The target is a helix-turn-helix transcriptional regulator from Pseudomonadota, or possibly one domain of it. The site is mostly helical, with some loops, and mixes hydrophobic side chains with polar and charged ones.

Target sequence: MGGREERTVSLLLDELSSARAESFHFPIPAHPRLRRLADALRAEPAKNAPLAAWARSICMSERTLTRALRNEIGMSFGAWRRQLHVVLALQLLSQGETVHAIAIELGYDSASSFVTTFRKTVGKPPARYMADCHAKQ

Starting minibinder, 80 residues: NQLNPEKKPRVIFLLAQLIRGMSRKEAEKLIERIEEKLKERGFSKEQVEEIVETLKALADILLTLRNRRLIRKGLKPPKD

Predicted structure:
């Protein structure tokens, strides 16, 4: 454990201290079939299957799946999957991966489509995000 | 009541850096250390519990994704 780890912990605590008092978690569904869906999403983050295929994989109709996700986690399947994609993208960026490699890893048709998704969710493009991170570190 | 990636991307980014080479047990011990530091900074008991629950959930996601990438590359994940 070196001084770099201590500095990163301090930065993390600073971010947590500056946060508003809202809870932070990715929802874990209680329903056994929805938990299997969450496991499948984490296992294959690049899988671009239509909602019907995801529903079928856990023996649900699209309508039933949509209702269950809204009731249990309060969001659409697309929004839930997008949150996972951004988490993985931030992990890969922290490891020095290129935007191109991340787009491939997440199954986007192009780097441009990944950049659009990242910007809409994070508020700035990946290159700008990384430049801002380096300036603060 | 979910972590909004738009609002807290830096928490995810920094946590990913911290746990990159850790086993799950090591990540759990790190989170225990962070819990104590949050208490020292004056967070309420309820705030600490919510933050720790979120960090544990994020770490589980990050470690799961890390382990799958390592296995896909023919490497072994860090062991407890």
């Amino acid at each position: 454990m070196g001084g770099r780890e201590e500095r990163t912990v301090s930065l993390l605590l600073d971010e947590l201290s500056s946060a508003r008092a809202e809870s932070f978690h990715f929802p874990i569904p209680a329903h056994p079939r929805l938990r299997r869906l969450a496991d499948a999403l984490r296992a294959e983050p690049a899988k671009n299957a239509p909602l019907a295929a995801w529903a079928r994989s856990i023996c649900m109709s699209e309508r039933t799946l949509t209702r269950a996700l809204r009731n249990e986690i309060g969001m659409s399947f697309g929004a839930w999957r997008r949150q996972l994609h951004v988490v993985l993208a931030l992990q890969l960026l922290s490891q020095g991966e290129t935007v191109h490699a991340i787009a491939i890893e997440l199954g986007y048709d192009s780097a441009s489509s990944f950049v659009t998704t990242f910007r809409k969710t994070v508020g700035k493009p990946p290159a700008r995000y990384m430049a801002d991170c380096h300036a603060k570190q | 009541n979910q972590l909004n990636p738009e609002k807290k991307p830096r928490v995810i980014f920094l946590l990913a850096q911290l746990i990159r080479g850790m086993s799950r047990k090591e990540a759990e011990k790190l989170i225990e250390r962070i819990e104590e530091k949050l208490k020292e900074r004056g967070f309420s008991k309820e705030q600490v519990e919510e933050i720790v629950e979120t960090l544990k959930a994020l770490a589980d996601i990050l470690l799961t994704l890390r382990n799958r990438r390592l296995i896909r590359k023919g490497l072994k994940p860090p062991k407890d």

All structures and effects on binding here are computed, and none has been checked by experiment. Each mutant is made from and compared with the incumbent, the best design so far.

Problem: How do L18H in binder helix 1 and R72Y in helix 3 affect binding?

Solution: They are expected to hurt badly. L18 rests against target T8 and V9, whereas histidine keeps only T8, adding a hydrogen bond to it. Tyrosine forfeits the salt bridge from R72 to target E105, and binder V11 and L14 also lose packing. Neither mutation can be blamed alone.

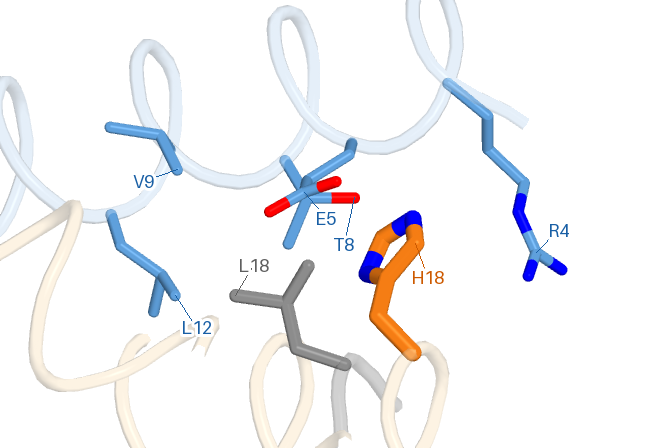
L18H near target T8, V9 and L12, with the old side chain gray, the new one orange and target residues blue. Each close-up shows one of several predicted models, with close polar atoms joined by dashes; some don't hold up in repeat predictions, and the text doesn't count them.

Problem: What follows from F13V in helix 1 with D60L in helix 3?

Solution: This pair is expected to hurt severely. F13 sits among target L93, S94, Y129 and M130, and D60 forms a salt bridge with target R42. The mutant cannot be placed reliably, so lost bulk and lost charge are only plausible causes.

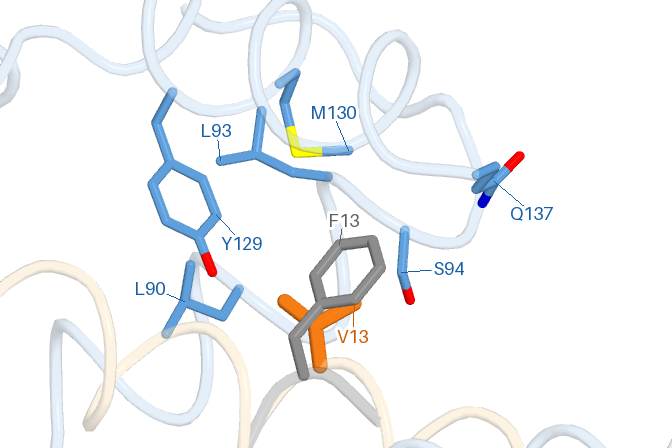
F13V among target L93, S94, Y129 and M130.

Problem: What if helix 2 carries I34L and L38S?

Solution: Little change is expected, and the incumbent stays. Serine gives up the packing of L38 against target L13 and L16, merely grazing L13, while the new L34 reaches target V9. The gain may offset the loss, or this patch may simply be tolerant.

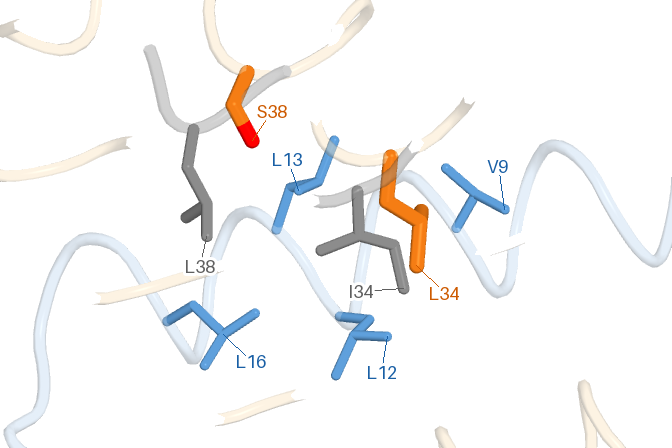
I34L and L38S beside target V9, L12, L13 and L16.

Problem: How does A16N in helix 1 fare?

Solution: It is expected to hurt greatly. Like alanine, asparagine lies against target Q91, and it adds a hydrogen bond to target S94. The contacts do not explain the drop, though confining a polar amide could cost more than the bond repays.

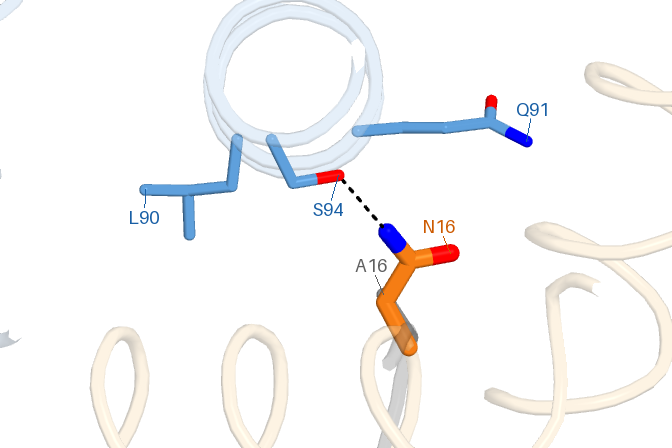
A16N facing target L90, Q91 and S94.

Problem: What does A16M do at the same position?

Solution: Methionine, too, is expected to hurt a great deal. The mutant has no dependable bound structure to inspect. Since this side chain is nonpolar, a shortage of room where alanine meets target Q91 would account for both mutants more simply than polarity.

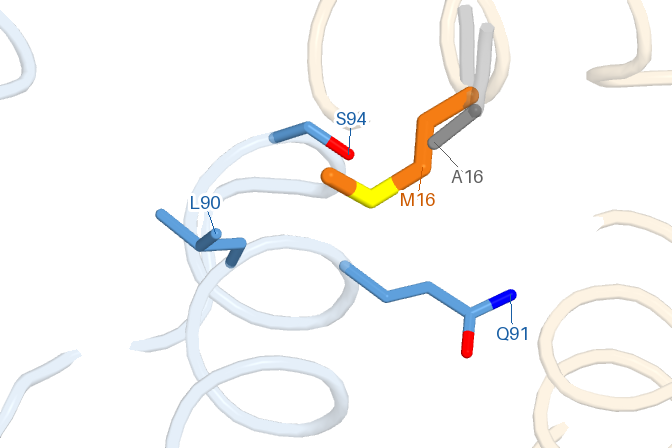
A16M facing target L90, Q91 and S94.

Problem: What is the effect of R20L, a turn further along helix 1?

Solution: The mutation is expected to hurt. Arginine leans on target Q95, and leucine touches both Q95 and Q91, so lost contact is no explanation. These polar glutamines may be better matched by a side chain with a polar tip.

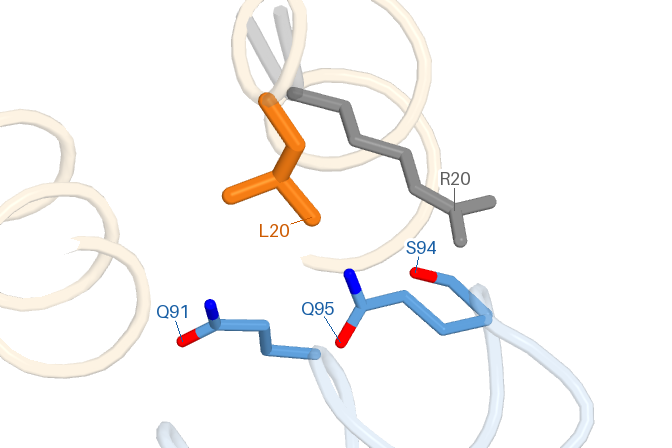
R20L near target Q91, S94 and Q95.

Problem: How does the binder respond to F13D?

Solution: Expect it to hurt severely. With aspartate replacing the ring that meets target L93, Y129 and M130, no convincing complex emerges. This single mutation isolates position 13 and suggests that its largely hydrophobic surroundings suit a short, charged group poorly.

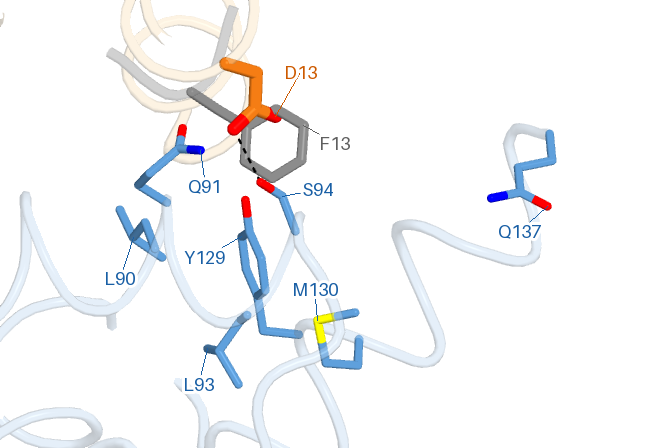
F13D among target L93, S94, Y129 and M130.

Problem: What comes of N4E in the binder's N-terminal loop together with R72V?

Solution: Predicted binding stays about level, and neither mutation is kept. Position 4 has no lasting target contact before or after. Valine drops the salt bridge to target E105, which may be dispensable because binder R69 also pairs with that glutamate.

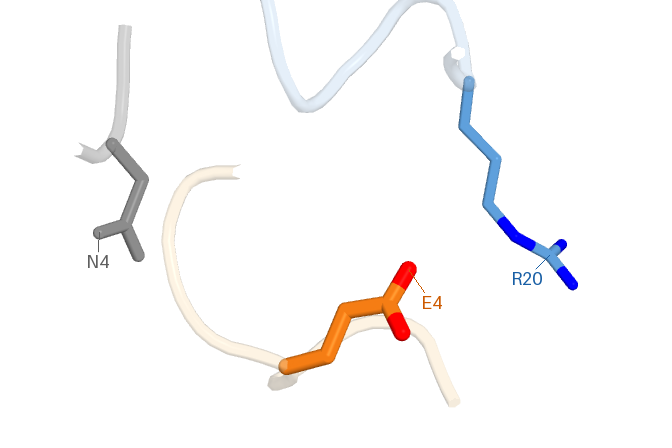
N4E near target R20, with the old binder laid onto the new pose.

Problem: Do K8V and Q17T in helix 1 alter binding?

Solution: They are expected neither to help nor to hurt, so the incumbent remains. Valine retains the contact of K8 with target F24 but loses A19. Threonine, like the glutamine before it, only brushes target T8 and S94, so little seems to be at stake there.

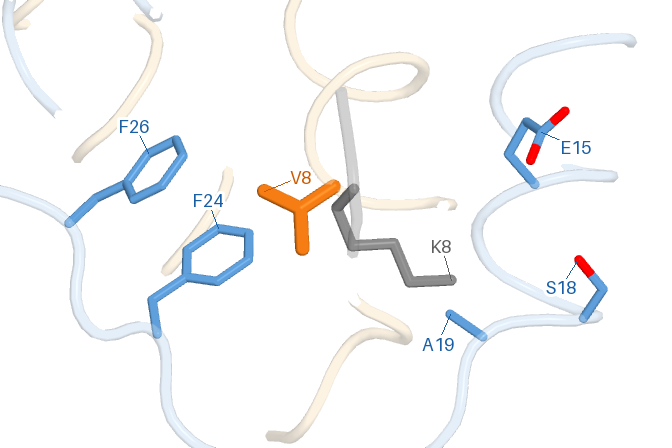
K8V beside target A19 and F24.

Problem: What happens with R10K in helix 1 and L38K in helix 2?

Solution: Together they are expected to hurt badly. R10 forms a salt bridge with target E15, and L38 covers target L13 and L16; the mutant's placement is too uncertain to give contacts. Serine is tolerated at 38 alongside I34L, so a charge beside those leucines is a likelier problem than lost packing, but R10K may contribute.

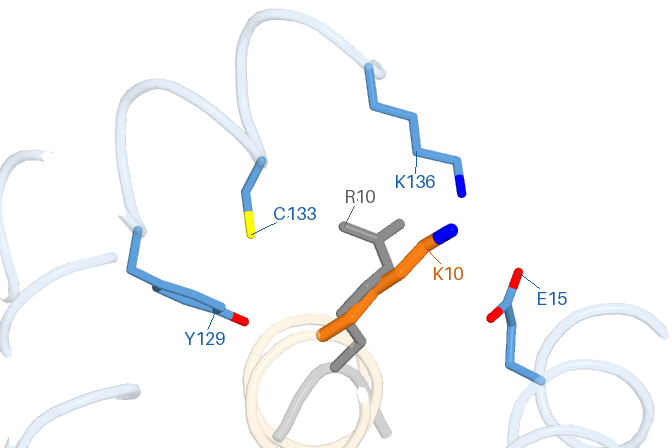
R10K near target E15, C133 and K136.

Problem: How do L3A in the N-terminal loop and I12F in helix 1 perform?

Solution: These mutations are expected to hurt greatly. L3 has no stable hold on the target, whereas I12 nestles against target V87 and L90. A rigid ring might crowd that spot, although a double mutant with no trustworthy pose cannot settle the matter.

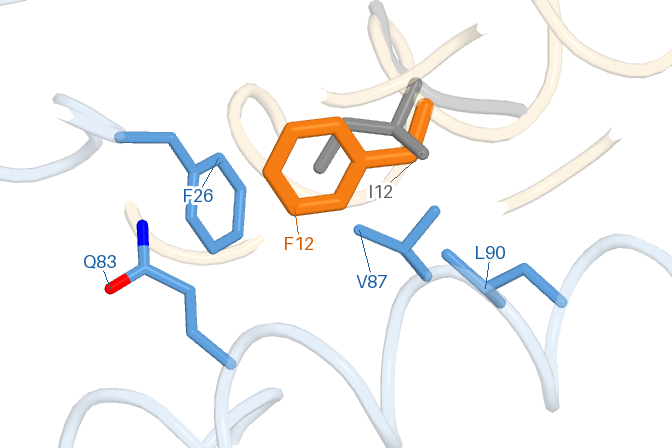
I12F beside target F26, V87 and L90.

Problem: What results from pairing L3M with R10F?

Solution: The pair is expected to help greatly, and this mutant becomes the incumbent. M3 reaches target R20, giving that position a contact. R10 pairs with target E15 but also lies near the positive K136; phenylalanine packs against both and against target C133, while its backbone hydrogen-bonds to target Y129. Relieved repulsion and added packing may outweigh the lost salt bridge, though the credit cannot be divided between the mutations.

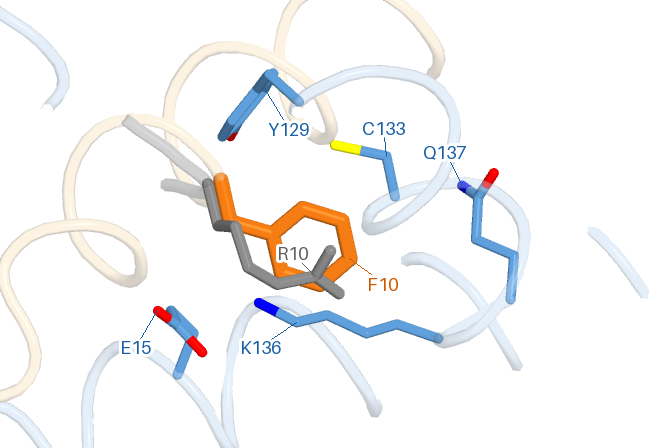
R10F among target E15, Y129, C133 and K136.

Problem: What does A16V do in this incumbent?

Solution: No appreciable change is expected, and alanine stays. Valine keeps the contact with target Q91, while contacts elsewhere are both gained and lost. A compact side chain may fit where longer ones do not, although asparagine and methionine were tried in a different background.

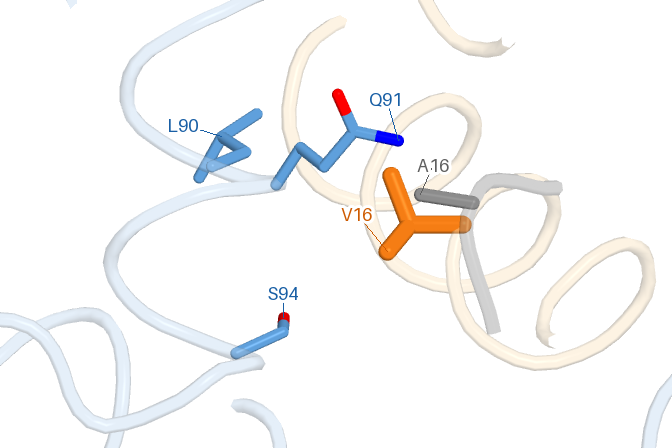
A16V facing target L90, Q91 and S94.

Problem: How does a mutant with K8Q and F10L compare?

Solution: The combination is expected to hurt. K8 lies along target S23 and F24, but glutamine only skims S23. Leucine preserves the contacts of F10 with target E15, Y129 and K136, yet misses C133. Either loss could matter, as could reduced packing by binder helix 3.

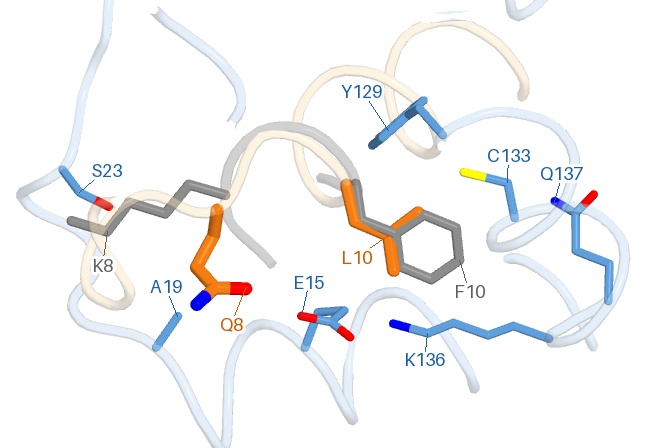
F10L and K8Q with target E15, S23, C133 and K136.

Problem: What is the outcome of F13M with R72Y?

Solution: They are expected to hurt severely. Methionine keeps the ring's contacts with target S94, M130 and C133 and adds L90 and Y129, while tyrosine loses the bridge to target E105. That bridge appears expendable in the R72V mutant, which hints that aromatic shape matters at 13. However, both mutants containing R72Y fare very poorly, so tyrosine remains a suspect.

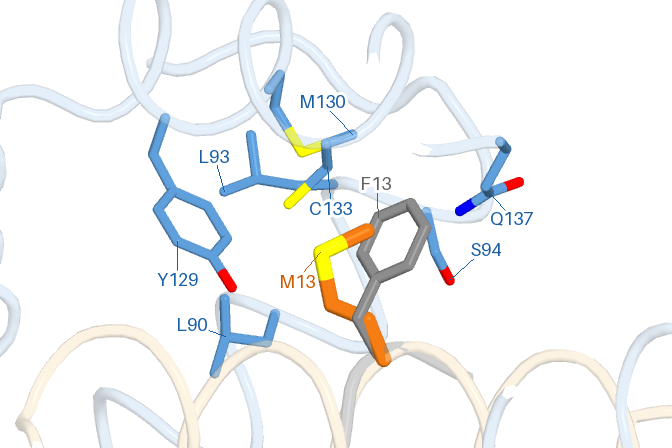
F13M among target L90, S94, Y129, M130 and C133.

Problem: What do I12M in helix 1 and T54N in helix 3 bring?

Solution: Expect these to hurt. Methionine holds on to target F24 and L90 but loses V87, and position 54 shifts from target H25 to F24. Binder L58 also leaves target V87, and binder D60 and I61 release target R42, suggesting a looser fit for helix 3.

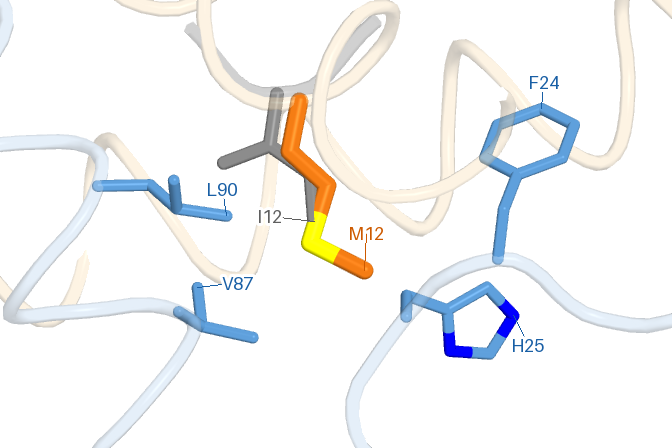
I12M near target F24, V87 and L90.

Problem: How does P9A in helix 1 change things?

Solution: It is expected to help, and the mutant takes over as incumbent. Alanine, like proline, contacts target L90, V122 and Y129, with a backbone hydrogen bond to Y129. It may favor a more regular helix. The N-terminal loop also engages further: M3 meets target E15 and L16, and N1 forms a backbone hydrogen bond with target S23.

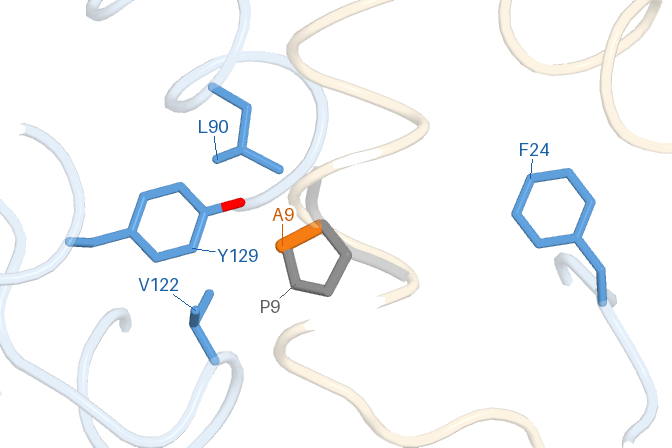
P9A beside target L90, V122 and Y129.

The best design overall carries L3M, P9A and R10F. It is predicted to bind far better than the start, and its interface is modelled with confidence.

Final sequence: NQMNPEKKAFVIFLLAQLIRGMSRKEAEKLIERIEEKLKERGFSKEQVEEIVETLKALADILLTLRNRRLIRKGLKPPKD

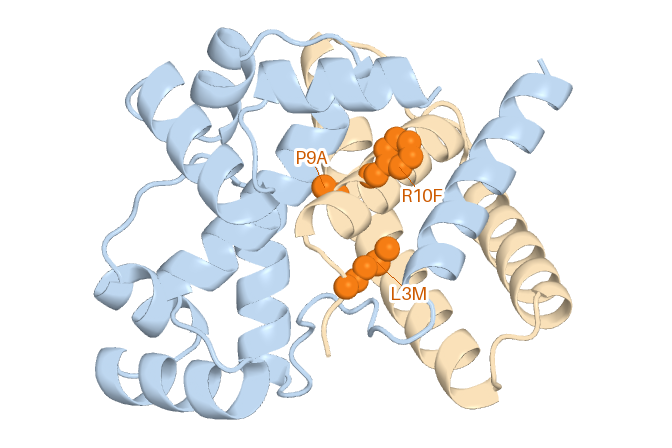
The whole final complex, with the target pale blue, the binder pale orange and the side chains changed by L3M, P9A and R10F as orange spheres.

Against this target, the predictions favor a binder whose helix 1 presents a carefully sized hydrophobic face. That means alanine at 9 against target L90, V122 and Y129, phenylalanine at 10 and 13 around target C133, isoleucine at 12 on target V87 and L90, and a compact residue at 16 beside target Q91. Arginine is preferred to leucine at 20. Methionine at 3 and leucine at 18 accompany the best results, though their support, like that for 10 and 12, comes from paired mutations. Binder helix 3 adds packing through L58, I61, L62 and L65, and salt bridges through D60 and R69.

The predictions disfavor aspartate at 13 and asparagine or methionine at 16, and less certainly a ring at 12, histidine at 18 or lysine at 38. Throughout, they appear to reward a side chain that fits its surroundings more than one that merely adds a contact.